# Editing a nanobody against a lymphocyte antigen 6D-like protein

The surface covered by this nanobody was a sheet of strands, rich in threonine and aliphatic side chains, with greasy loops at its edge. It belonged to a lymphocyte antigen 6D-like protein from Cyprininae, possibly just one domain of it. All structures and binding effects here were computed, and only experiments could confirm them.

Target sequence: MDLQISLFLLFVLFTAGHSFSCYECVSMTGSCSDQKVKTCPSGFSKCTSLTTVTQVGGINQKIKDCTPDCVNGSMNLGIVGTTSVCCNTDLCNVKDAPGIV

Starting nanobody: QVQLQESGGGLVQAGGSLRLSCAASEHTSGTLFLGWFRQAPGKEREFVAAIFVSDDSTYYADSVKGRFTISRDNAKRTQYLQMSSLKPEDTAVYYCAALVLYHGSRGPGAEAYWGQGTQVTVSS

A model of the two together, with the target as the first chain:
């Protein structure tokens, strides 16, 4: 009986864990309806969504990706605003970051 | 980190002209726009002018339209604000700014860079 080998294999399988995944999108038109699942590289343990909108010039950019560090926040410069939302569970960045108001 | 430095501020008579410059310490890929903001004593910082890097389109606050012109020289990493027909209400500290969108090893993000400010005083 190779019980120690069997327990070791179960431990290795348990610790081999699931890969971490996020949605990926780069849109200059404001739509992430075609966003794709991305397996995150080592060191990228968070998901993010970034939205940048302008009052003039017609920019509505959305970016979703894996990120190594979380930065939640928003910046409003009058004619332009950007919002970054971060989360730490698989595929948690399904929703777009809100546009600045 | 990019650093922005303004120059060209000073004292000017009403109806006069002044040209502000803002130099960047290095080129930055991903710059969305370059712009100018101002803050008068006791007021919040307000937008003055912007130039968008992709197409050089320009936008102005209503209070300065027709009097101020923003431009840039990419080779010199410098943006300019030409101010004409100056009024006492244009008196403020003027800040240049750059908004950079990045998407690299730090993941996606945005950062605003600000200059230290240059005083413009318009006397009657």
């Amino acid at each position: 009986m190779d019980l120690q080998i069997s327990l070791f294999l179960l431990f290795v399988l348990f610790t081999a864990g699931h890969s971490f995944s996020c949605y990926e999108c780069v849109s200059m038109t404001g739509s992430c309806s075609d966003q794709k699942v991305k397996t995150c590289p080592s060191g990228f343990s968070k998901c993010t969504s970034l939205t940048t909108v302008t009052q003039v010039g017609g920019i509505n950019q959305k970016i979703k990706d894996c990120t190594p560090d979380c930065v939640n926040g928003s910046m409003n410069l009058g004619i332009v605003g950007t919002t970054s939302v971060c989360c730490n569970t698989d595929l948690c960045n399904v929703k777009d970051a809100p546009g600045i108001v | 980190q990019v650093q922005l430095q303004e120059s060209g501020g000073g004292l000017v008579q009403a109806g006069g002209s002044l040209r502000l410059s803002c130099a960047a310490s290095e080129h930055t890929s991903g710059t969305l726009f370059l712009g100018w903001f101002r803050q008068a004593p006791g007021k919040e910082r307000e937008f003055v002018a912007a130039i968008f890097v992709s197409d050089d389109s320009t936008y102005y606050a209503d209070s300065v339209k027709g009097r101020f012109t923003i431009s840039r020289d990419n080779a010199k990493r410098t943006q300019y604000l030409q101010m004409s027909s100056l009024k006492p209400e244009d008196t403020a500290v003027y800040y240049c700014a750059a908004l950079v969108l990045y998407h690299g090893s730090r993941g996606p993000g945005a950062e605003a860079y600000w200059g230290q400010g240059t005083q413009v005083t318009v006397s009657s």

Numbering runs sequentially along each chain, not by an antibody scheme. At the start, the binder's CDR1 and CDR2 lay against the target's loop residues V56, I59, L77 and I79, while framework residues F37, F47 and W114 helped cover the last two. CDR3 stretched across the strands to the target's I63, D65 and T67.

## L to F at 32, H to Y at 103

The first mutant changed L to F at position 32 in CDR1 and H to Y at position 103 in CDR3, and it ranked worse than the starting design, which was kept. The binder's F32 extended the leucine's contact with target I59 to T52, T54 and Q61. Its Y103 reached target V26 but lost the histidine's hydrogen bond to D65. Leaving that carboxylate without its partner may have outweighed the extra packing.

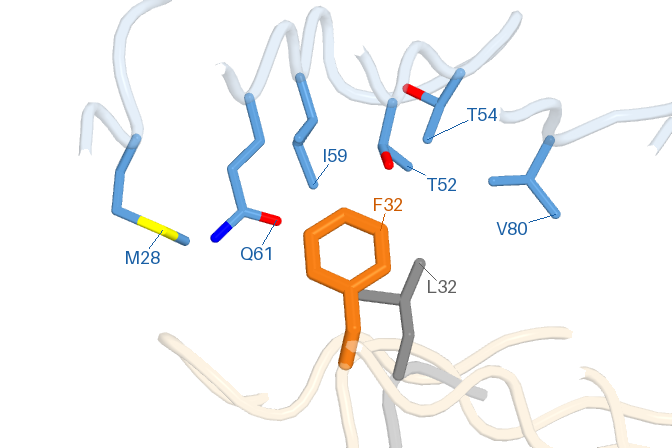
L to F at position 32 near target T52, T54, I59 and Q61, with the old side chain gray, the new one orange and target residues blue. These views use one predicted model apiece and draw its polar contacts as dashes; the discussion ignores those that don't recur across predictions.

## R to S at 106, G to D at 107, G to W at 109

Changing R to S at position 106, G to D at position 107 and G to W at position 109 weakened predicted binding, so the starting design stayed. The binder's D107 took over hydrogen bonding to target T67 from R106, but W109 only grazed target L50. The bond from binder H103 to target D65 also disappeared, suggesting that CDR3 sat less comfortably.

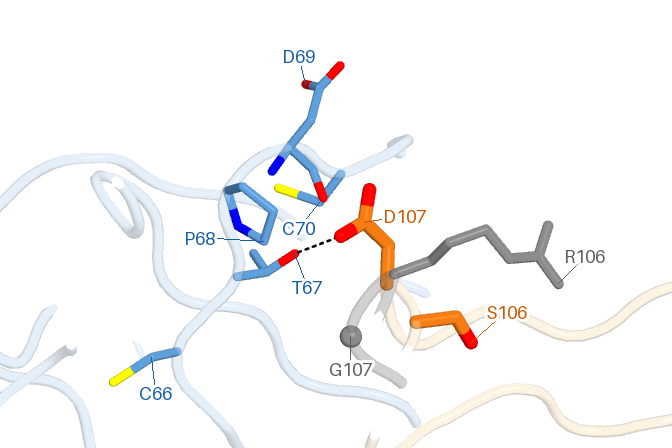
G to D at position 107 and R to S at position 106, beside target T67, P68 and D69.

## L to F at 32, H to R at 103, S to I at 105

With L to F at position 32, H to R at position 103 and S to I at position 105, the modelled interaction got stronger, and this became the best design so far. The binder's R103 formed salt bridges with target E24 and D65 and lay against V26 and I63, despite the nearby positive charge of K38. Arginine is long enough to cross such a hydrophobic patch and reach both acids.

The binder's F32 now met target T52 and T82 instead of I59, while I105, like the serine, only brushed target F44 and P68. Since F32 had also appeared in a mutant that ranked worse, arginine was the likeliest source of the gain, though it was not isolated.

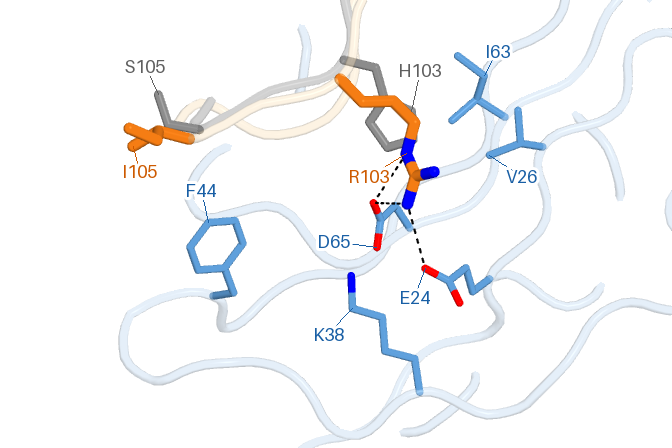
H to R at position 103 and S to I at position 105, with target E24, V26, K38, F44, I63 and D65.

## Y to N at 102, I to R at 105

The mutant with Y to N at position 102 and I to R at position 105 ranked far worse and was dropped. Both old side chains had been peripheral. New backbone hydrogen bonds to target D69 and T67 appeared, along with a salt bridge from binder R106 to D69. However, binder L101 left target T52 and Q61, and binder R103 left target I63. Polar gains at the rim apparently did not repay lost packing on the sheet.

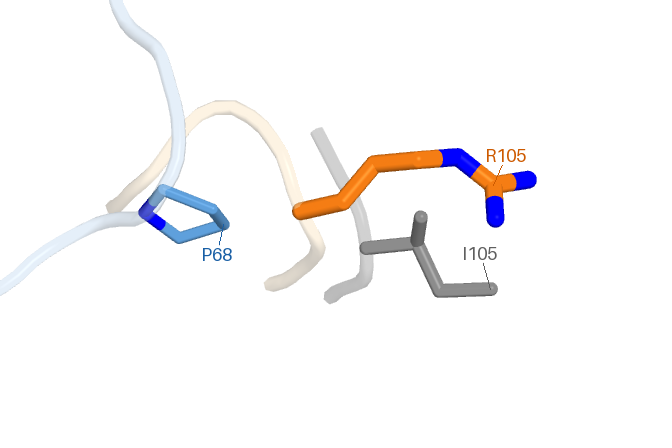
I to R at position 105 near target P68, with the old binder laid onto the new pose.

## G to A at 104, P to M at 108, G to S at 109

Predicted binding fell sharply after G to A at position 104, P to M at position 108 and G to S at position 109, and the edits were discarded. The complex could not be placed reliably. The binder's P108 had rested on target T48, I63 and D65, while the glycines made little contact. Glycine permits unusual backbone angles, so the loop's shape may have suffered.

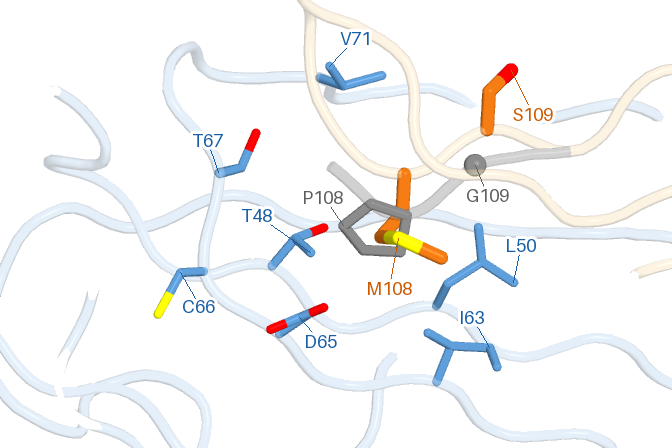
P to M at position 108 and G to S at position 109, near target T48, L50, I63 and D65.

## F to P at 32, G to K at 109

Replacing F with P at position 32 and G with K at position 109 gave a mutant that ranked worse and was set aside. The binder's P32 kept target T52 and exchanged T82 for Q61, while K109 found no partner beyond a glancing approach to target L50. Losing the broad ring or the flexible glycine could each have been the cost.

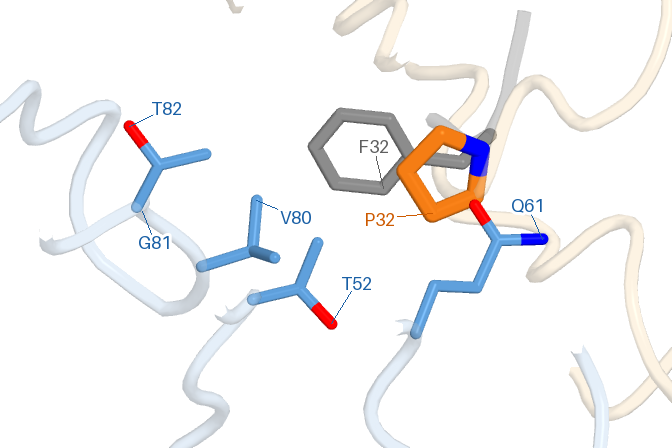
F to P at position 32, with target T52, Q61 and T82.

## F to T at 52, S to D at 54, Y to G at 102

Next came F to T at position 52, S to D at position 54 and Y to G at position 102, and the modelled interaction got much weaker. None was retained, and no trustworthy binding geometry emerged. Of the old residues, only F52 in the binder's CDR2 had made substantial contact, covering target T54, V56 and V80. Threonine probably offered that patch too little hydrophobic surface.

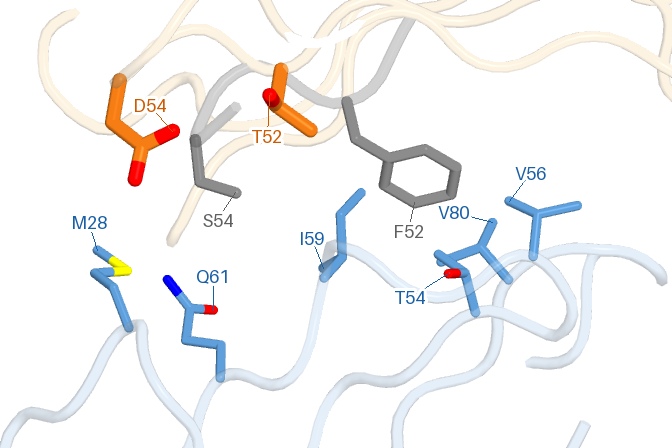
F to T at position 52 and S to D at position 54, near target T54, V56, Q61 and V80.

## F to L at 52, G to Y at 107

A mutant carrying F to L at position 52 and G to Y at position 107 ranked far worse, leaving the best design so far unchanged. Its placement was again uncertain. Leucine preserved the greasy character of binder position 52 but not its flat ring. Tyrosine may also have crowded the spot where the glycine had skimmed target F44, C66, T67 and P68.

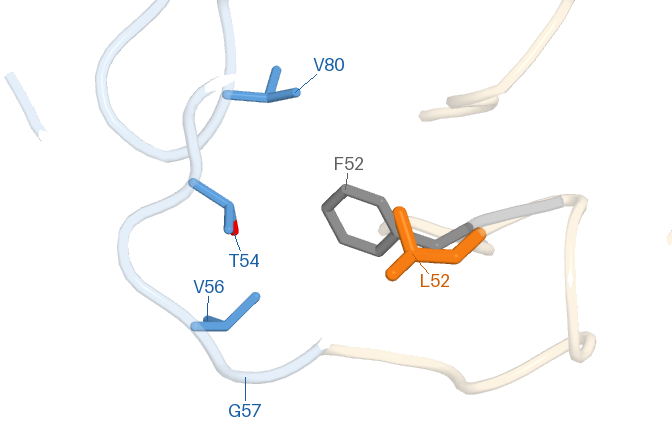
F to L at position 52 near target T54, V56 and V80, with the mutant laid onto the earlier design's pose.

## G to E at 107, P to I at 108, G to L at 109

The edits G to E at position 107, P to I at position 108 and G to L at position 109 made predicted binding far weaker and were rejected. The binder's I108 met the same target residues as the proline, and E107 and L109 added no firm contact. Binder L101 again came away from target T52 and Q61, which suggested that a bulkier turn disturbed the rest of CDR3.

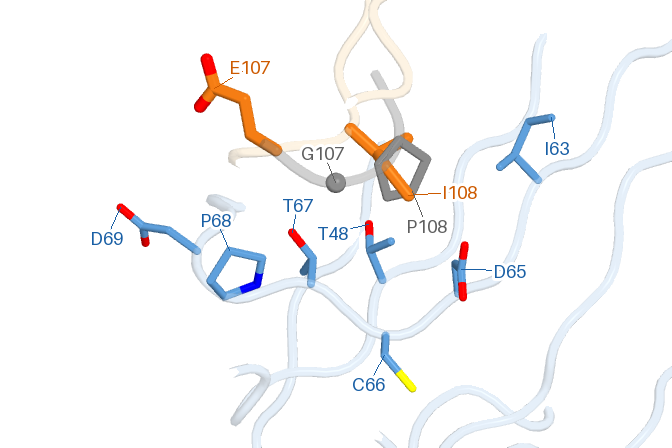
P to I at position 108 and G to E at position 107, beside target T48, I63, D65 and T67.

## F to L at 32, G to P at 104, R to W at 106

Combining F to L at position 32, G to P at position 104 and R to W at position 106 ranked far worse, and nothing was carried forward. There was no dependable arrangement to inspect. The binder's F32 had covered target T52 and T82, but leucine had been workable there at the start. Suspicion therefore fell more on the stiff proline and large tryptophan in CDR3.

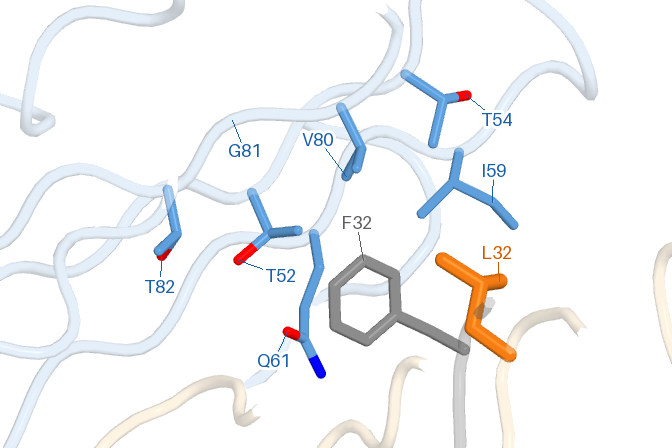
F to L at position 32, with target T52, I59 and T82.

## F to Q at 33, G to D at 109

After F to Q at position 33 and G to D at position 109, the modelled interaction got far weaker, and the mutant was abandoned. Where it would sit was unclear. The binder's F33 had leaned on target V80, beside L77 and I79, a patch with little to offer a polar amide. The loss of binder G109 may have contributed too.

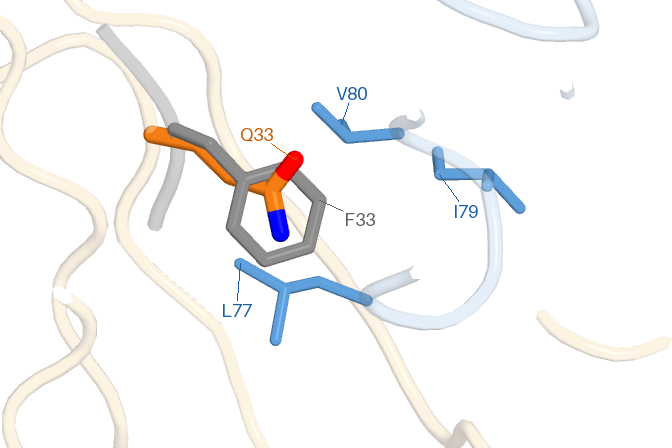
F to Q at position 33, facing target L77, I79 and V80.

## V to P at 53, S to L at 54, P to A at 108

The mutant with V to P at position 53, S to L at position 54 and P to A at position 108 ranked better and became the best design so far. The binder's L54 reached target M28 and I59, hydrophobic loop residues the serine had not engaged. Its A108 gave up the proline's packing but made a backbone hydrogen bond to target T67, plausibly because alanine frees a backbone NH. Binder position 53 had no lasting target contact before or after, and the credit could not be divided.

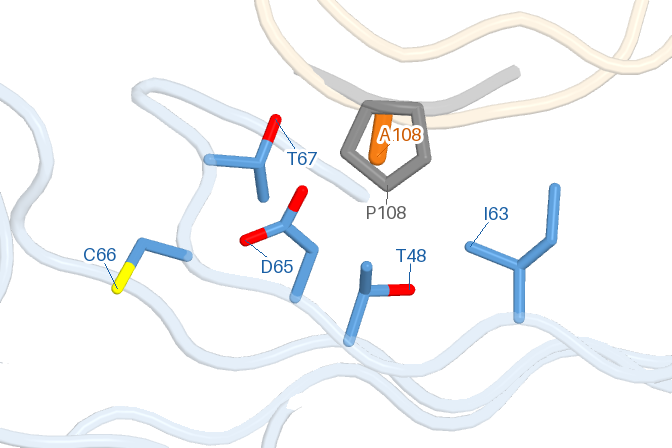
P to A at position 108, with target T48, I63, D65 and T67.

## L to F at 99, E to N at 111

Predicted binding was far weaker with L to F at position 99 and E to N at position 111, so neither was kept. The binder's L99 had touched target G81 and T82, whereas F99 spread over M75, L77, V80 and T82. Binder position 111 stayed marginal to target M75. Elsewhere, binder L54 lost target I59 and binder F52 traded target V80 for I59, but the contacts did not explain so large a drop.

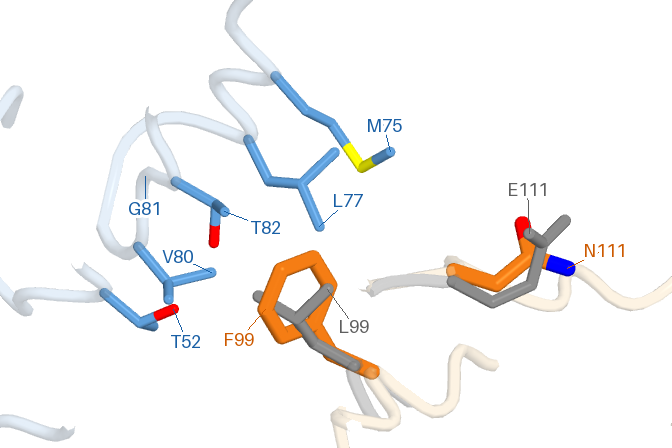
L to F at position 99 and E to N at position 111, near target M75, L77, V80 and T82.

## F to L at 33, L to S at 54

Changing F to L at position 33 and L to S at position 54 ranked worse, and the best design so far stood. The binder's L33 held target V80 but lost I79, while S54 let go of target I59 and scarcely reached M28. Both edits removed hydrophobic surface from greasy loops, a reasonable explanation for the decline.

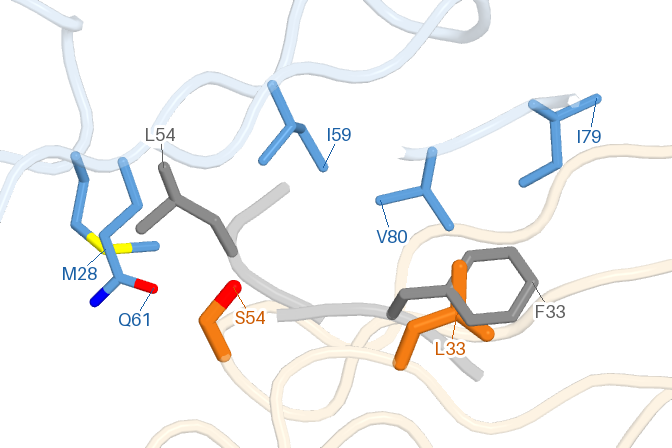
F to L at position 33 and L to S at position 54, with target M28, I59, I79 and V80.

## L to F at 54, L to K at 101, I to L at 105

With L to F at position 54, L to K at position 101 and I to L at position 105, the modelled interaction got much weaker, and the edits were dropped. The binder shifted on the target. Its K101 formed a salt bridge with target D65 and kept I63, abandoning L50, T52 and Q61. Its F54 moved off target I59 toward V26, and L105 made no steady contact. Lysine may have pulled the loop toward an acid that binder R103 had already served.

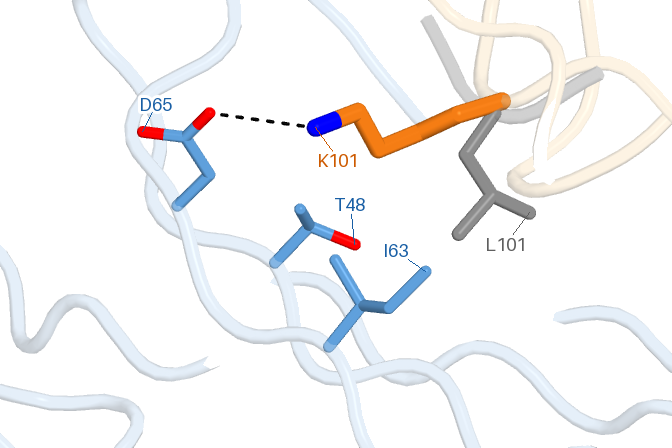
L to K at position 101 near target T48, I63 and D65, with the old binder laid onto the new pose.

## D to Y at 55, L to T at 101

The edits D to Y at position 55 and L to T at position 101 strengthened predicted binding and were both kept. The binder's D55 had only skirted target I59. Y55 lay against target M28 and I59 and hydrogen-bonded to the backbone of M28 and N60, a setting that suits a ring with a polar tip. The binder's T101 exchanged the leucine's broad packing for a hydrogen bond to target Q61. Either edit, or both, could have supplied the gain.

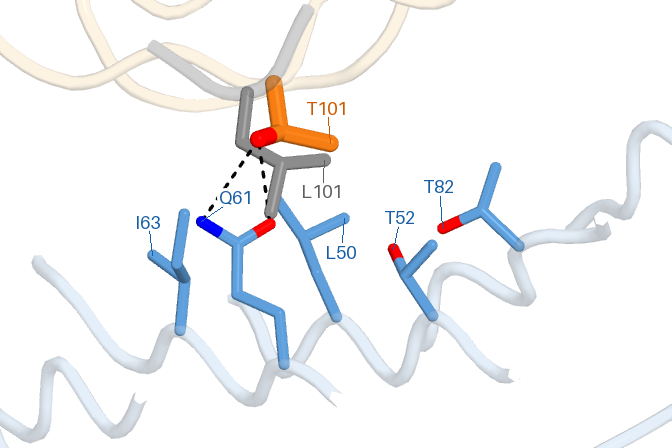
L to T at position 101, with target L50, T52, Q61 and I63.

## The resulting design

That last mutant was the best overall, ranking far better than the start, with a confidently predicted interface. Its new residues were F32, P53, L54, Y55, T101, R103, I105 and A108.

Final nanobody: QVQLQESGGGLVQAGGSLRLSCAASEHTSGTFFLGWFRQAPGKEREFVAAIFPLYDSTYYADSVKGRFTISRDNAKRTQYLQMSSLKPEDTAVYYCAALVTYRGIRGAGAEAYWGQGTQVTVSS

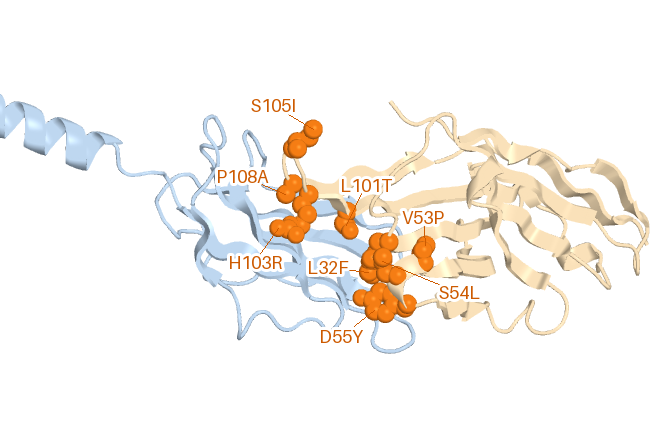
The final complex, with the target pale blue, the binder pale orange and side chains that differ from the start as orange spheres.

## What this target wants

The predictions favored a broad aromatic cover over the target's hydrophobic loops and adjoining strands. Binder F32 and F52 covered target T54 and I59, while binder F33, F37, F47 and W114 enclosed target L77 and I79. Target M28 suited a leucine at binder position 54 and a tyrosine at 55 that could also bond to backbone.

Across the sheet, the favored CDR3 had L99 against target T82, T101 bonding to target Q61, R103 bridging target E24 and D65, and a small residue at 108 whose backbone could meet target T67.

The predictions disfavored mutants that removed the rings at binder positions 33 or 52, put a ring at 99 or lysine at 101, or replaced the glycines at 104, 107 and 109. Because every mutant combined edits, these preferences remain inferences about individual positions.